The target was a bacterial ASCH domain-containing protein.

Target sequence: MPLHKILLRSRPFNAIKNGTKTVEVRANKKVGRLDYAQVAEGDYMVFINQETGKSVKCLVERVTLYKDVKSLLLAEGVENTLSSGGDLEAGIKSIESITDYKKVIANKGVFAYRIKLIV

Starting nanobody, numbered sequentially along the chain: QVQLVESGGGLVQAGGSLRLSCAASGFTFSIELMAWYRQAPGKEREWVAAILPDNDETRYADSVKGRFTISRDNAKNTVYLQMNSLKPEDTAVYYCNVVTYRSWDEIETYWGQGTQVTVSA

Predicted structure:
């Protein structure tokens, strides 16, 4: 099965490692050479802490494409998706503030990947 | 023998530009992550930027986003930091950092000796 390496900041990285973040969010776009539309159920994601180089490996259990961030967060849960805290509105703003995300999501949607940490 | 050699530091006026290079040699395992850190006098070393060689994904500290660009040259096994619109607060020793896997699940971290960047008002 394909293995996709993905950079994360320390806060979301630690949330995956401690089990509180079970859903990863990516706009339907290409980042570097990684096309997120090509990530499938059964693939692996290796998250690399961009500030330390440490990594964790996850199984992609489910891939869901949503039309917008609100739909994604209502279905997947803000606390399962975001490590920053806050309510639905704060979560929407956080995701849509990422460079290019608001425009890309409006045109092509946003993926939720349910992930299971592999020890 | 693993070696990381930084170059390109120097003295520059505020608003100016510098390009740092870090040549990596002697690695027997794939390089997993390449990064730049900096340390100003009296401060802790801080992360500046990283590049994932696997897919060329880049990340930046908020303080440098939009002004600095990390890149690499696979043929030369070299990582660069292009620093534009430099400010006095960017003054620091800049360190190259390379992470490799000793085995598929064990990391090794390597540091260069640093290059001084000084930005005058």
């Amino acid at each position: 099965m394909p293995l996709h390496k993905i950079l994360l900041r320390s806060r979301p990285f630690n949330a995956i490692k401690n089990g509180t973040k079970t859903v990863e969010v990516r706009a339907n776009k290409k980042v570097g050479r990684l096309d997120y539309a090509q990530v499938a159920e059964g693939d692996y994601m290796v998250f690399i802490n961009q500030e330390t180089g440490k990594s964790v490996k996850c199984l992609v259990e489910r891939v869901t494409l949503y039309k917008d961030v609100k739909s994604l967060l209502l279905a997947e849960g803000v606390e399962n998706t975001l490590s920053s805290g806050g309510d639905l509105e704060a979560g929407i703003k956080s995701i849509e503030s990422i460079t290019d995300y608001k425009k890309v999501i409006a045109n092509k949607g946003v993926f939720a990947y349910r992930i299971k940490l592999i020890v | 023998q693993v070696q990381l050699v930084e170059s390109g530091g120097g003295l520059v006026q505020a608003g100016g530009s510098l390009r740092l290079s870090c040549a990596a040699s002697g690695f027997t395992f794939s390089i997993e992550l390449m990064a730049w850190y900096r340390q100003a006098p009296g401060k802790e070393r801080e992360w500046v930027a990283a590049i994932l060689p696997d897919n060329d994904e880049t990340r930046y500290a908020d303080s440098v986003k939009g002004r600095f660009t990390i890149s690499r040259d696979n043929a030369k096994n070299t990582v660069y930091l292009q620093m534009n619109s430099l400010k006095p607060e960017d003054t620091a020793v800049y360190y190259c950092n390379v992470v490799t896997y000793r085995s598929w699940d064990e990391i090794e971290t390597y540091w260069g000796q640093g290059t001084q960047v000084t930005v005058s008002a």

All structures and effects on binding here are computed, presumably reasonable estimates from structure prediction, and none was measured.

## Mutant 1: position 59

The nanobody mutation p.Arg59Ser was predicted to bind better than the starting design. In CDR2, Arg59 had hydrogen bonded to the target's Gln50 and Leu7 backbone and rested against those residues, but it also sat near the target's Arg26, another positive charge. Serine kept only the hydrogen bond to Gln50, while the binder's Leu52 gained contact with target Ile6. Relief of charge repulsion may have outweighed the lost contacts. The mutation was kept.

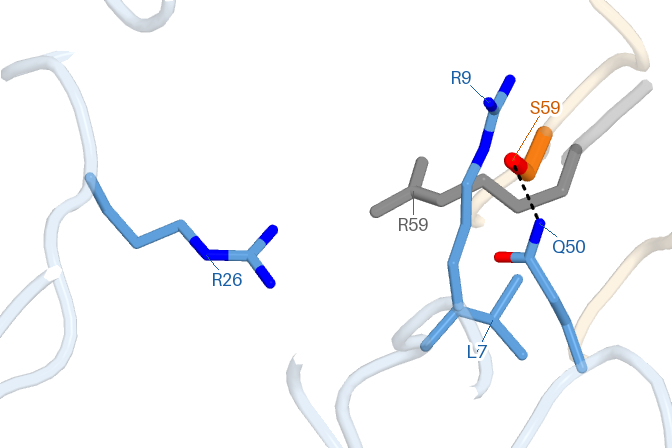
The p.Arg59Ser site, with the old side chain in gray, the new one in orange, and target Leu7, Arg9, Arg26 and Gln50 in blue. Each close-up shows one of several predicted models, with close polar atoms joined by dashes; the text counts only contacts that most of the models share.

## Mutant 2: position 55

With p.Asn55Ser, the nanobody was predicted to bind far worse than the best design so far. Asn55 in CDR2 had hydrogen bonded to the backbone of target Lys5, and its own backbone paired with that of target Arg33. Serine may be too short to reach Lys5, but the mutant had no reliable docked structure in which to check.

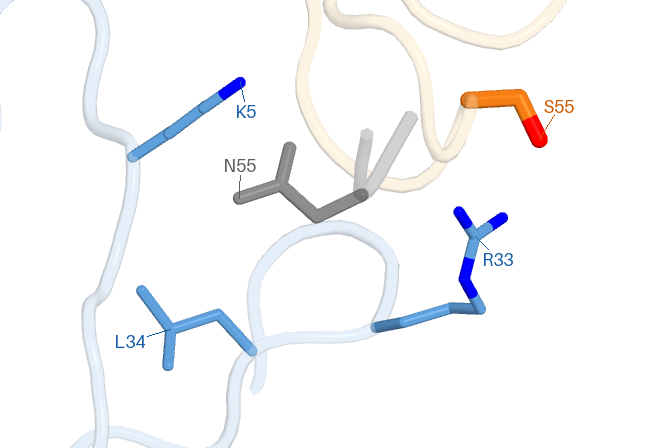
The p.Asn55Ser mutant laid onto the earlier design's pose, near target Lys5, Arg33 and Leu34.

## Mutant 3: position 32

In silico, p.Glu32Asp underperformed by a wide margin. Glu32 in CDR1 had formed a salt bridge with target Lys5. Aspartate offers the same charge with less reach, which may have mattered in this background, although the complex was too uncertain to show it.

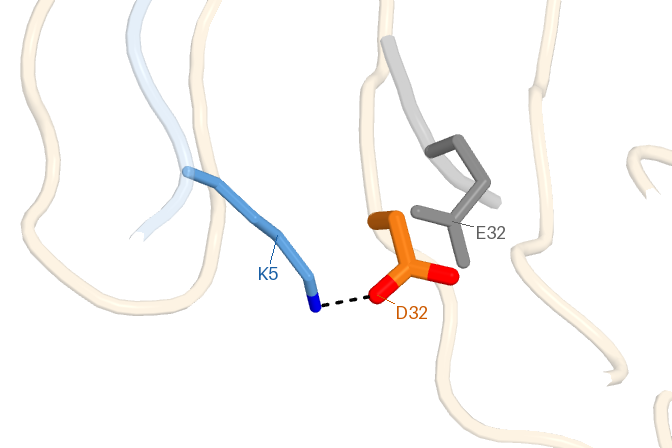
The p.Glu32Asp site with target Lys5.

## Mutant 4: position 29

The p.Phe29Ser mutant outperformed the best design so far in silico. Neither residue at this CDR1 position touched the target consistently, so the contacts did not explain the gain. An indirect effect on loop shape is possible. Ser29 joined Ser59 in the design carried forward.

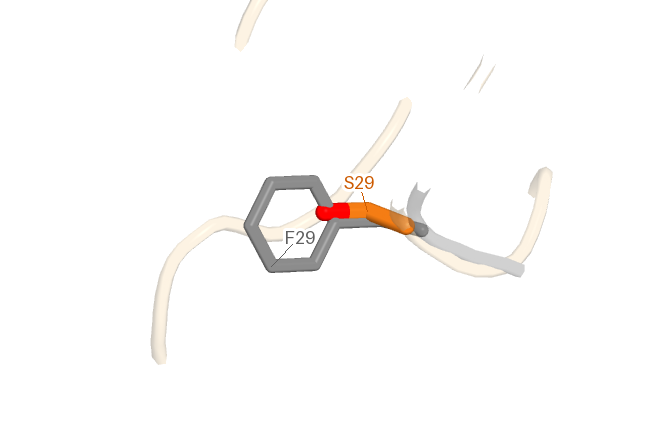
The p.Phe29Ser site, with no target residue close enough to be drawn.

## Mutant 5: position 55

Tried with Ser29 in place, p.Asn55Ser was predicted to bind about as well as the best design so far. Serine lost the hydrogen bond to the target's Lys5 backbone but preserved the backbone pairing with target Arg33, which needs no particular side chain. The bond to Lys5 thus seemed dispensable here, and the earlier penalty may have depended on the background. Asn55 stayed.

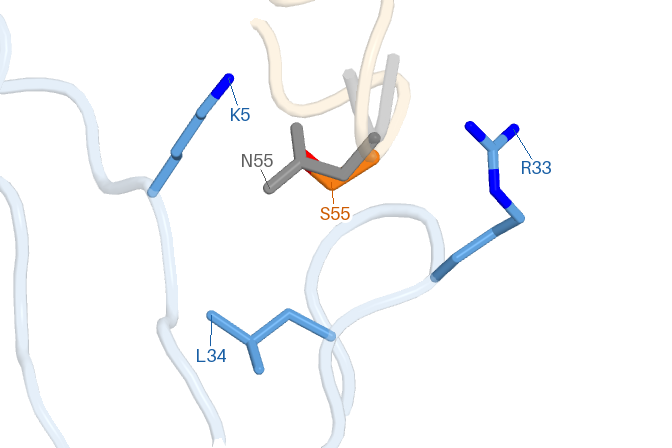
The p.Asn55Ser site with target Lys5, Arg33 and Leu34.

## Mutant 6: position 33

Predicted binding was much worse for p.Leu33Ile. The binder's Leu33, in CDR1, had rested against target Gln50, and its replacement left the nanobody without a dependable placement. Isoleucine is similarly hydrophobic but branches next to the backbone, so shape was the likelier problem.

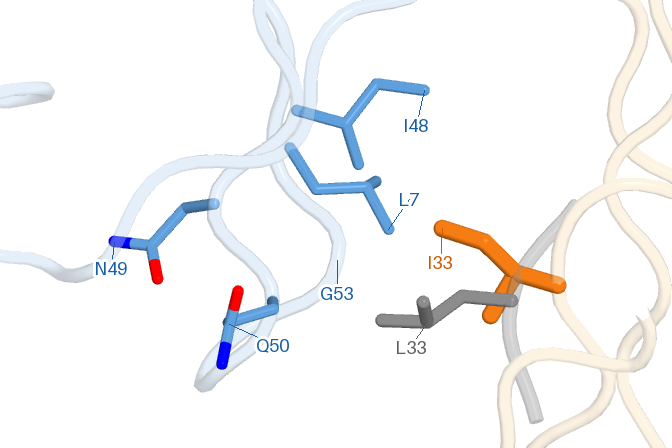
The p.Leu33Ile site with target Leu7, Ile48, Asn49, Gln50 and Gly53.

## Mutant 7: position 53

Another mutant, p.Pro53Ala, underperformed heavily in silico. Pro53 in CDR2 only grazed target Arg33, yet the alanine version could not be docked with confidence. Proline restricts the backbone, so it may have been holding the neighboring residues in position for the target.

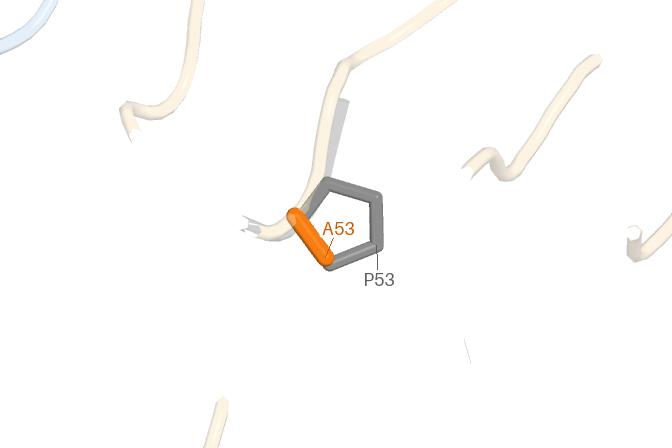
The p.Pro53Ala site, with no target residue near enough to be drawn.

## Mutant 8: position 101

The p.Tyr101Phe mutant was predicted to bind far worse. Tyr101 in CDR3 had hydrogen bonded to target Ser55. Phenylalanine retains the ring but has no polar group, which could explain the drop, though the modelled complex was too unreliable to confirm that.

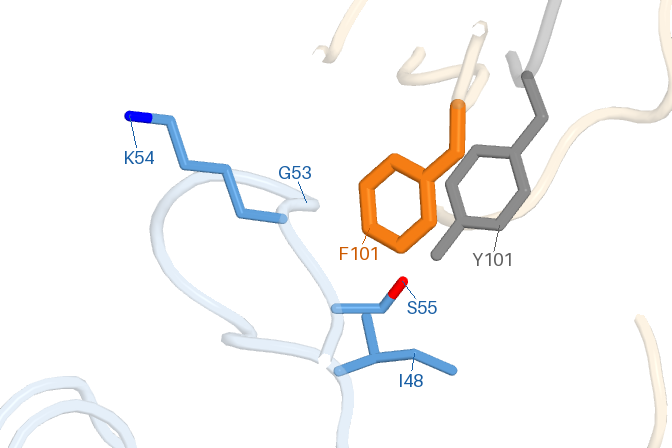
The p.Tyr101Phe mutant laid onto the earlier design's pose, near target Ile48, Gly53, Lys54 and Ser55.

## Mutant 9: position 55

A large loss in predicted binding followed p.Asn55Asp, and no trustworthy arrangement replaced Asn55's bonds to the backbones of target Lys5 and Arg33. Aspartate cannot donate a side-chain hydrogen bond, but serine had also lost the Lys5 bond and been tolerated in this background. A more plausible cause was the added negative charge, right between the binder's Asp54 and Asp56.

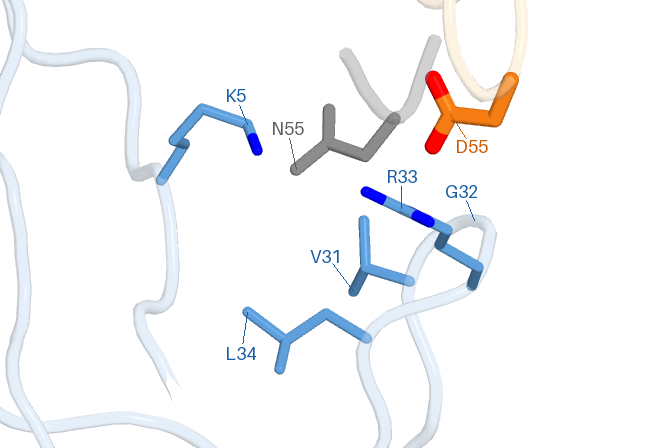
The p.Asn55Asp site with target Lys5, Val31, Gly32, Arg33 and Leu34.

## Mutant 10: position 101

In silico, p.Tyr101His was level with the best design so far. Histidine exchanged tyrosine's hydrogen bond to target Ser55 for one to the backbone of target Gly53. Taken with the phenylalanine result, this suggested that the position needs a ring that can hydrogen bond, with some freedom in the partner. Tyr101 was retained.

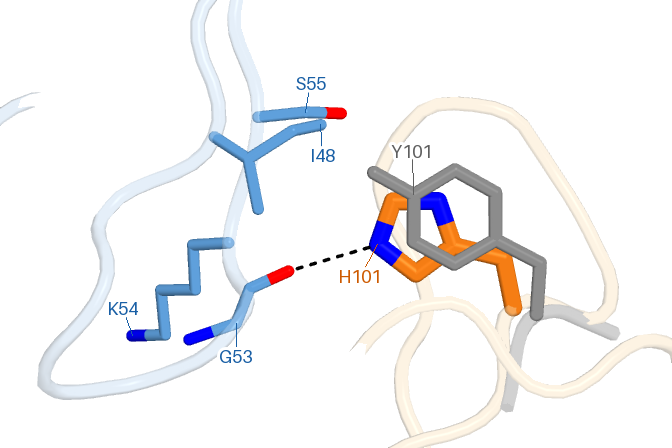
The p.Tyr101His site with target Ile48, Gly53, Lys54 and Ser55.

## Mutant 11: position 54

The nanobody carrying p.Asp54Glu was predicted to bind worse. Asp54 in CDR2 had lain against target Lys5 and hydrogen bonded through its backbone to target Arg33. Glutamate kept these contacts and added a salt bridge to Lys5, so the contacts did not account for the decline. The longer side chain may have suited the loop less well.

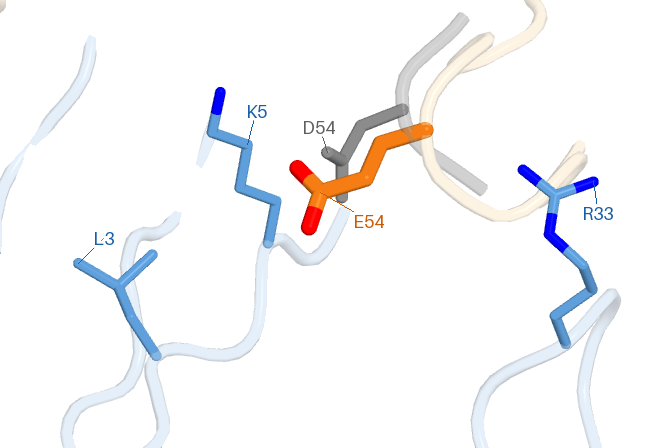
The p.Asp54Glu site with target Leu3, Lys5 and Arg33.

## Mutant 12: position 54

At the same position, p.Asp54Tyr underperformed in silico. Tyrosine preserved the contacts with target Lys5 and Arg33 and reached the backbone of target Leu3 with a hydrogen bond, while the binder's Glu32 gained contact with target Ile48. Both larger replacements had now added interactions and still fared worse, hinting that a compact residue fits this spot best.

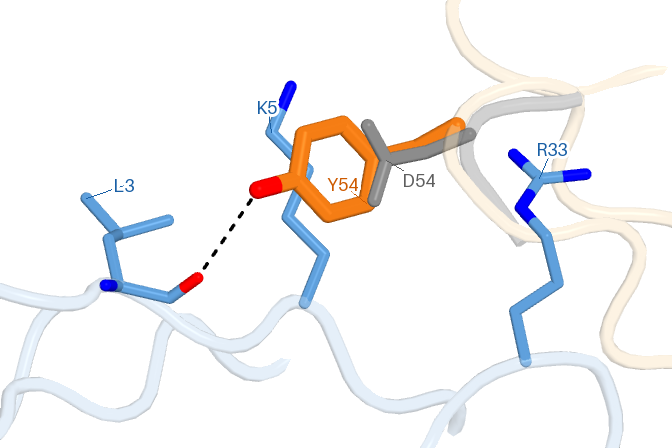
The p.Asp54Tyr site with target Leu3, Lys5 and Arg33.

## Mutant 13: position 33

With p.Leu33Arg, the design was predicted to bind far better. Where leucine had simply leaned on target Gln50, arginine lay against target Ile48 and Gly53 and hydrogen bonded to the Gln50 backbone. Elsewhere, the binder's Ser59 settled against Gln50, and its Tyr60 lost a backbone hydrogen bond to target Arg9.

Arginine's long chain can cover nonpolar surface while its tip donates hydrogen bonds, a combination that probably suited this patch. The mutation was carried forward with Ser29 and Ser59.

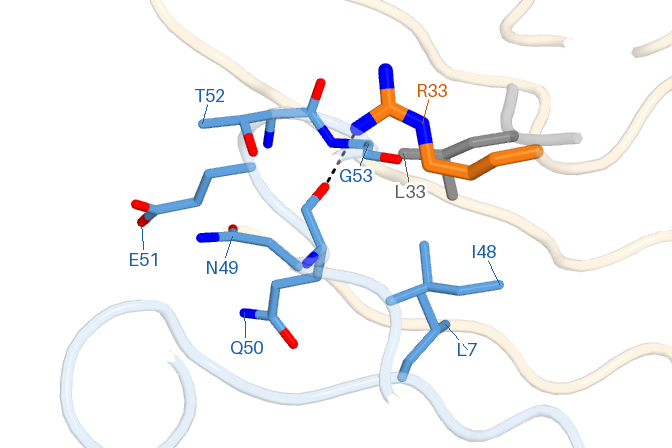
The p.Leu33Arg site with target Leu7 and Ile48 through Gly53.

## Mutant 14: position 55

On the updated design, p.Asn55Asp underperformed severely in silico. Asn55 had been lying against target Arg33 as well as bonding to its backbone and that of target Lys5, whereas the mutant again had no convincing binding mode. The repeat strengthened the inference that negative charge is unwelcome here, despite the basic target residues nearby.

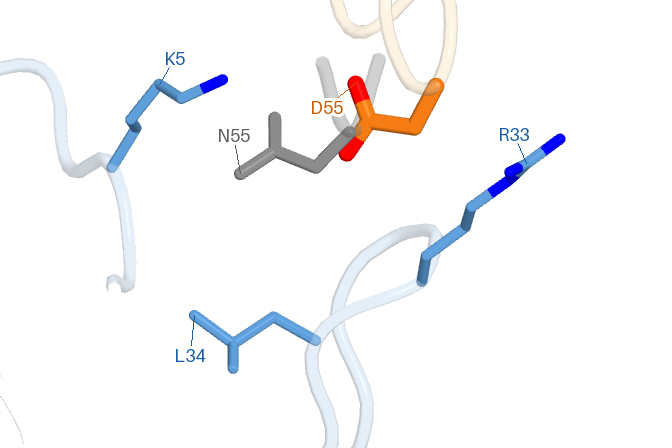
The p.Asn55Asp site with target Lys5, Arg33 and Leu34.

## Mutant 15: position 33

The binder mutation p.Arg33Lys was predicted to bind much worse than the best design so far. Lysine still hydrogen bonded to the target's Gln50 backbone and touched Gln50 and Gly53, but it lost Ile48. The binder's Ser59 also lost contact with Gln50, and its Ile107 with target Gly53 and Lys54, although its Glu57 picked up target Ile6. Positive charge alone was apparently insufficient, and arginine's broad, flat tip may have filled the site better.

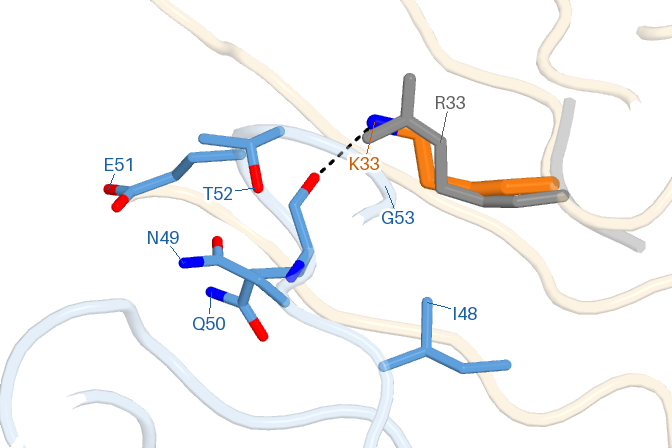
The binder's p.Arg33Lys site with target Ile48 through Gly53.

## Mutant 16: position 32

Revisited in this background, p.Glu32Asp left predicted binding essentially unchanged. Aspartate maintained the salt bridge to target Lys5, and the binder's Asp54 formed one to that lysine too. The shorter acid could therefore reach, so its earlier penalty was no general rule. Glu32 remained.

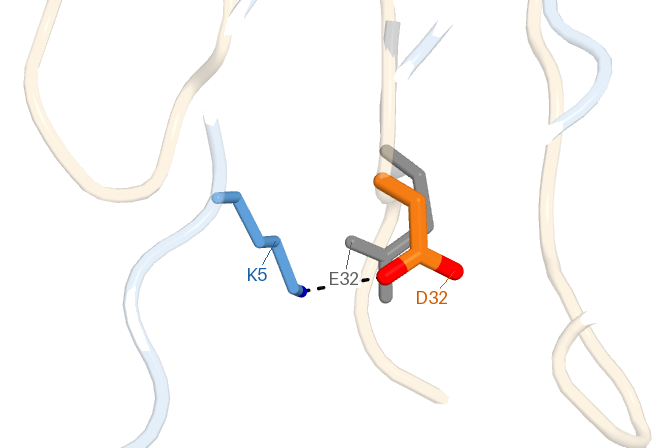
The p.Glu32Asp site beside target Lys5.

## Mutant 17: position 104

The p.Trp104Tyr mutant underperformed in silico. Trp104 in CDR3 had covered target Lys57, Ile118 and Val119 and made a backbone hydrogen bond to target Ser55. Tyrosine held on to Lys57 alone, probably because its smaller ring could not span the hydrophobic patch at the target's C-terminus.

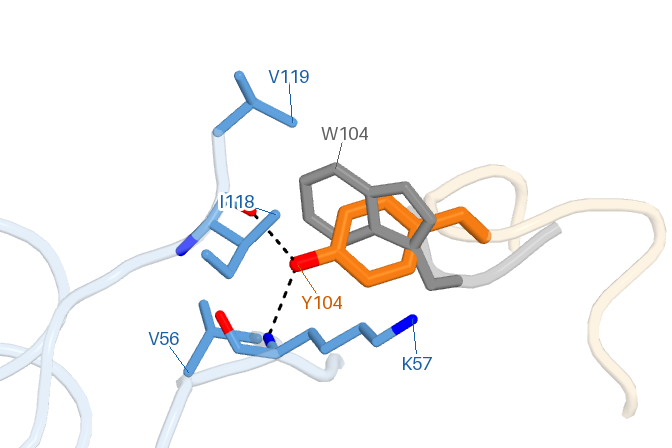
The p.Trp104Tyr site with target Val56, Lys57, Ile118 and Val119.

## Mutant 18: position 53

For p.Pro53Leu, the prediction was far worse binding. Proline's backbone had hydrogen bonded to target Arg33, which leucine only brushed. The binder's Asp54 traded its packing against target Lys5 for a salt bridge, and its Ile107 lost contact with target Gly53. With both a smaller and a larger replacement faring badly, proline's backbone constraint seemed the likeliest requirement.

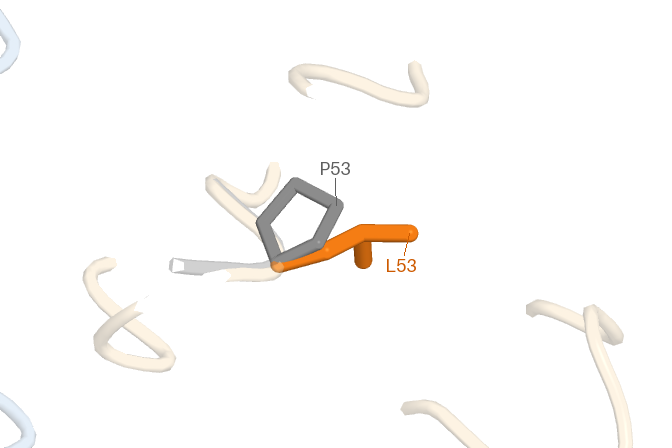
The p.Pro53Leu site, with no target residue within drawing range.

## Mutant 19: position 52

In silico, p.Leu52Tyr greatly underperformed the best design so far. Leu52 in CDR2 had nestled among target Lys5, Ile6, Leu7 and Ile48, a largely nonpolar surface. The mutant yielded no reliable complex, possibly because the bulky, rigid ring could not fit there.

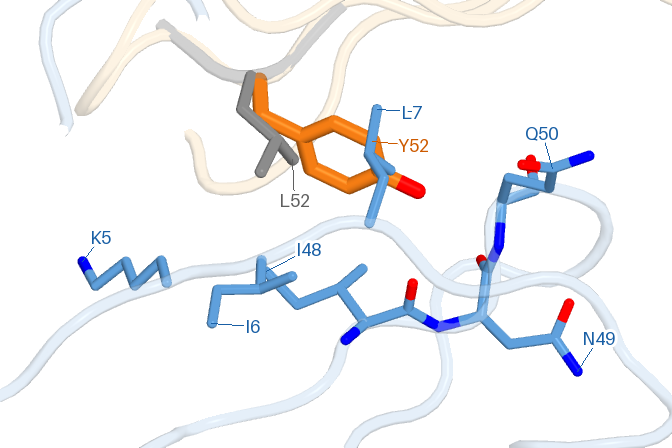
The p.Leu52Tyr mutant laid onto the earlier design's pose, near target Lys5 through Leu7 and Ile48 through Gln50.

## The resulting design

The best design overall was mutant 13, carrying p.Phe29Ser/p.Leu33Arg/p.Arg59Ser. It was predicted to bind far better than the starting nanobody, with a confidently modelled interface.

Final sequence: QVQLVESGGGLVQAGGSLRLSCAASGFTSSIERMAWYRQAPGKEREWVAAILPDNDETSYADSVKGRFTISRDNAKNTVYLQMNSLKPEDTAVYYCNVVTYRSWDEIETYWGQGTQVTVSA

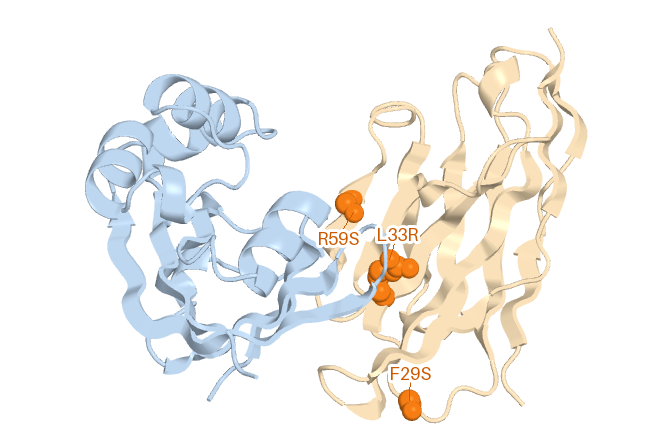
The whole final complex, with the target in pale blue, the binder in pale orange and the side chains that differ from the start as orange spheres.

## What this target wants

The predictions favored a binder gripping the target's Lys5 to Leu7 strand and its Ile48 to Lys57 stretch. That meant arginine at binder position 33, spanning target Ile48, Gln50 and Gly53, leucine at 52 against the strand, and an acid at 32 for target Lys5. In CDR3, they favored a hydrogen-bonding ring at 101 and tryptophan at 104 over target Ile118 and Val119.

Beside target Arg33, the preferred loop had proline at 53, a compact aspartate at 54 and neutral asparagine at 55. Serine was favored at 59 and, for unclear reasons, at 29. The binder's Tyr37, Trp47, Asp56, Glu57, Asp62, Val99 and Ile107 also contacted the target but were never varied.

The predictions argued against arginine at binder position 59 near target Arg26, negative charge at 55, extra bulk at 52 or 54, and replacing Pro53. They also warned against trusting conservative swaps, such as isoleucine or lysine at 33 and phenylalanine at 101, or assuming that an added salt bridge improves a design.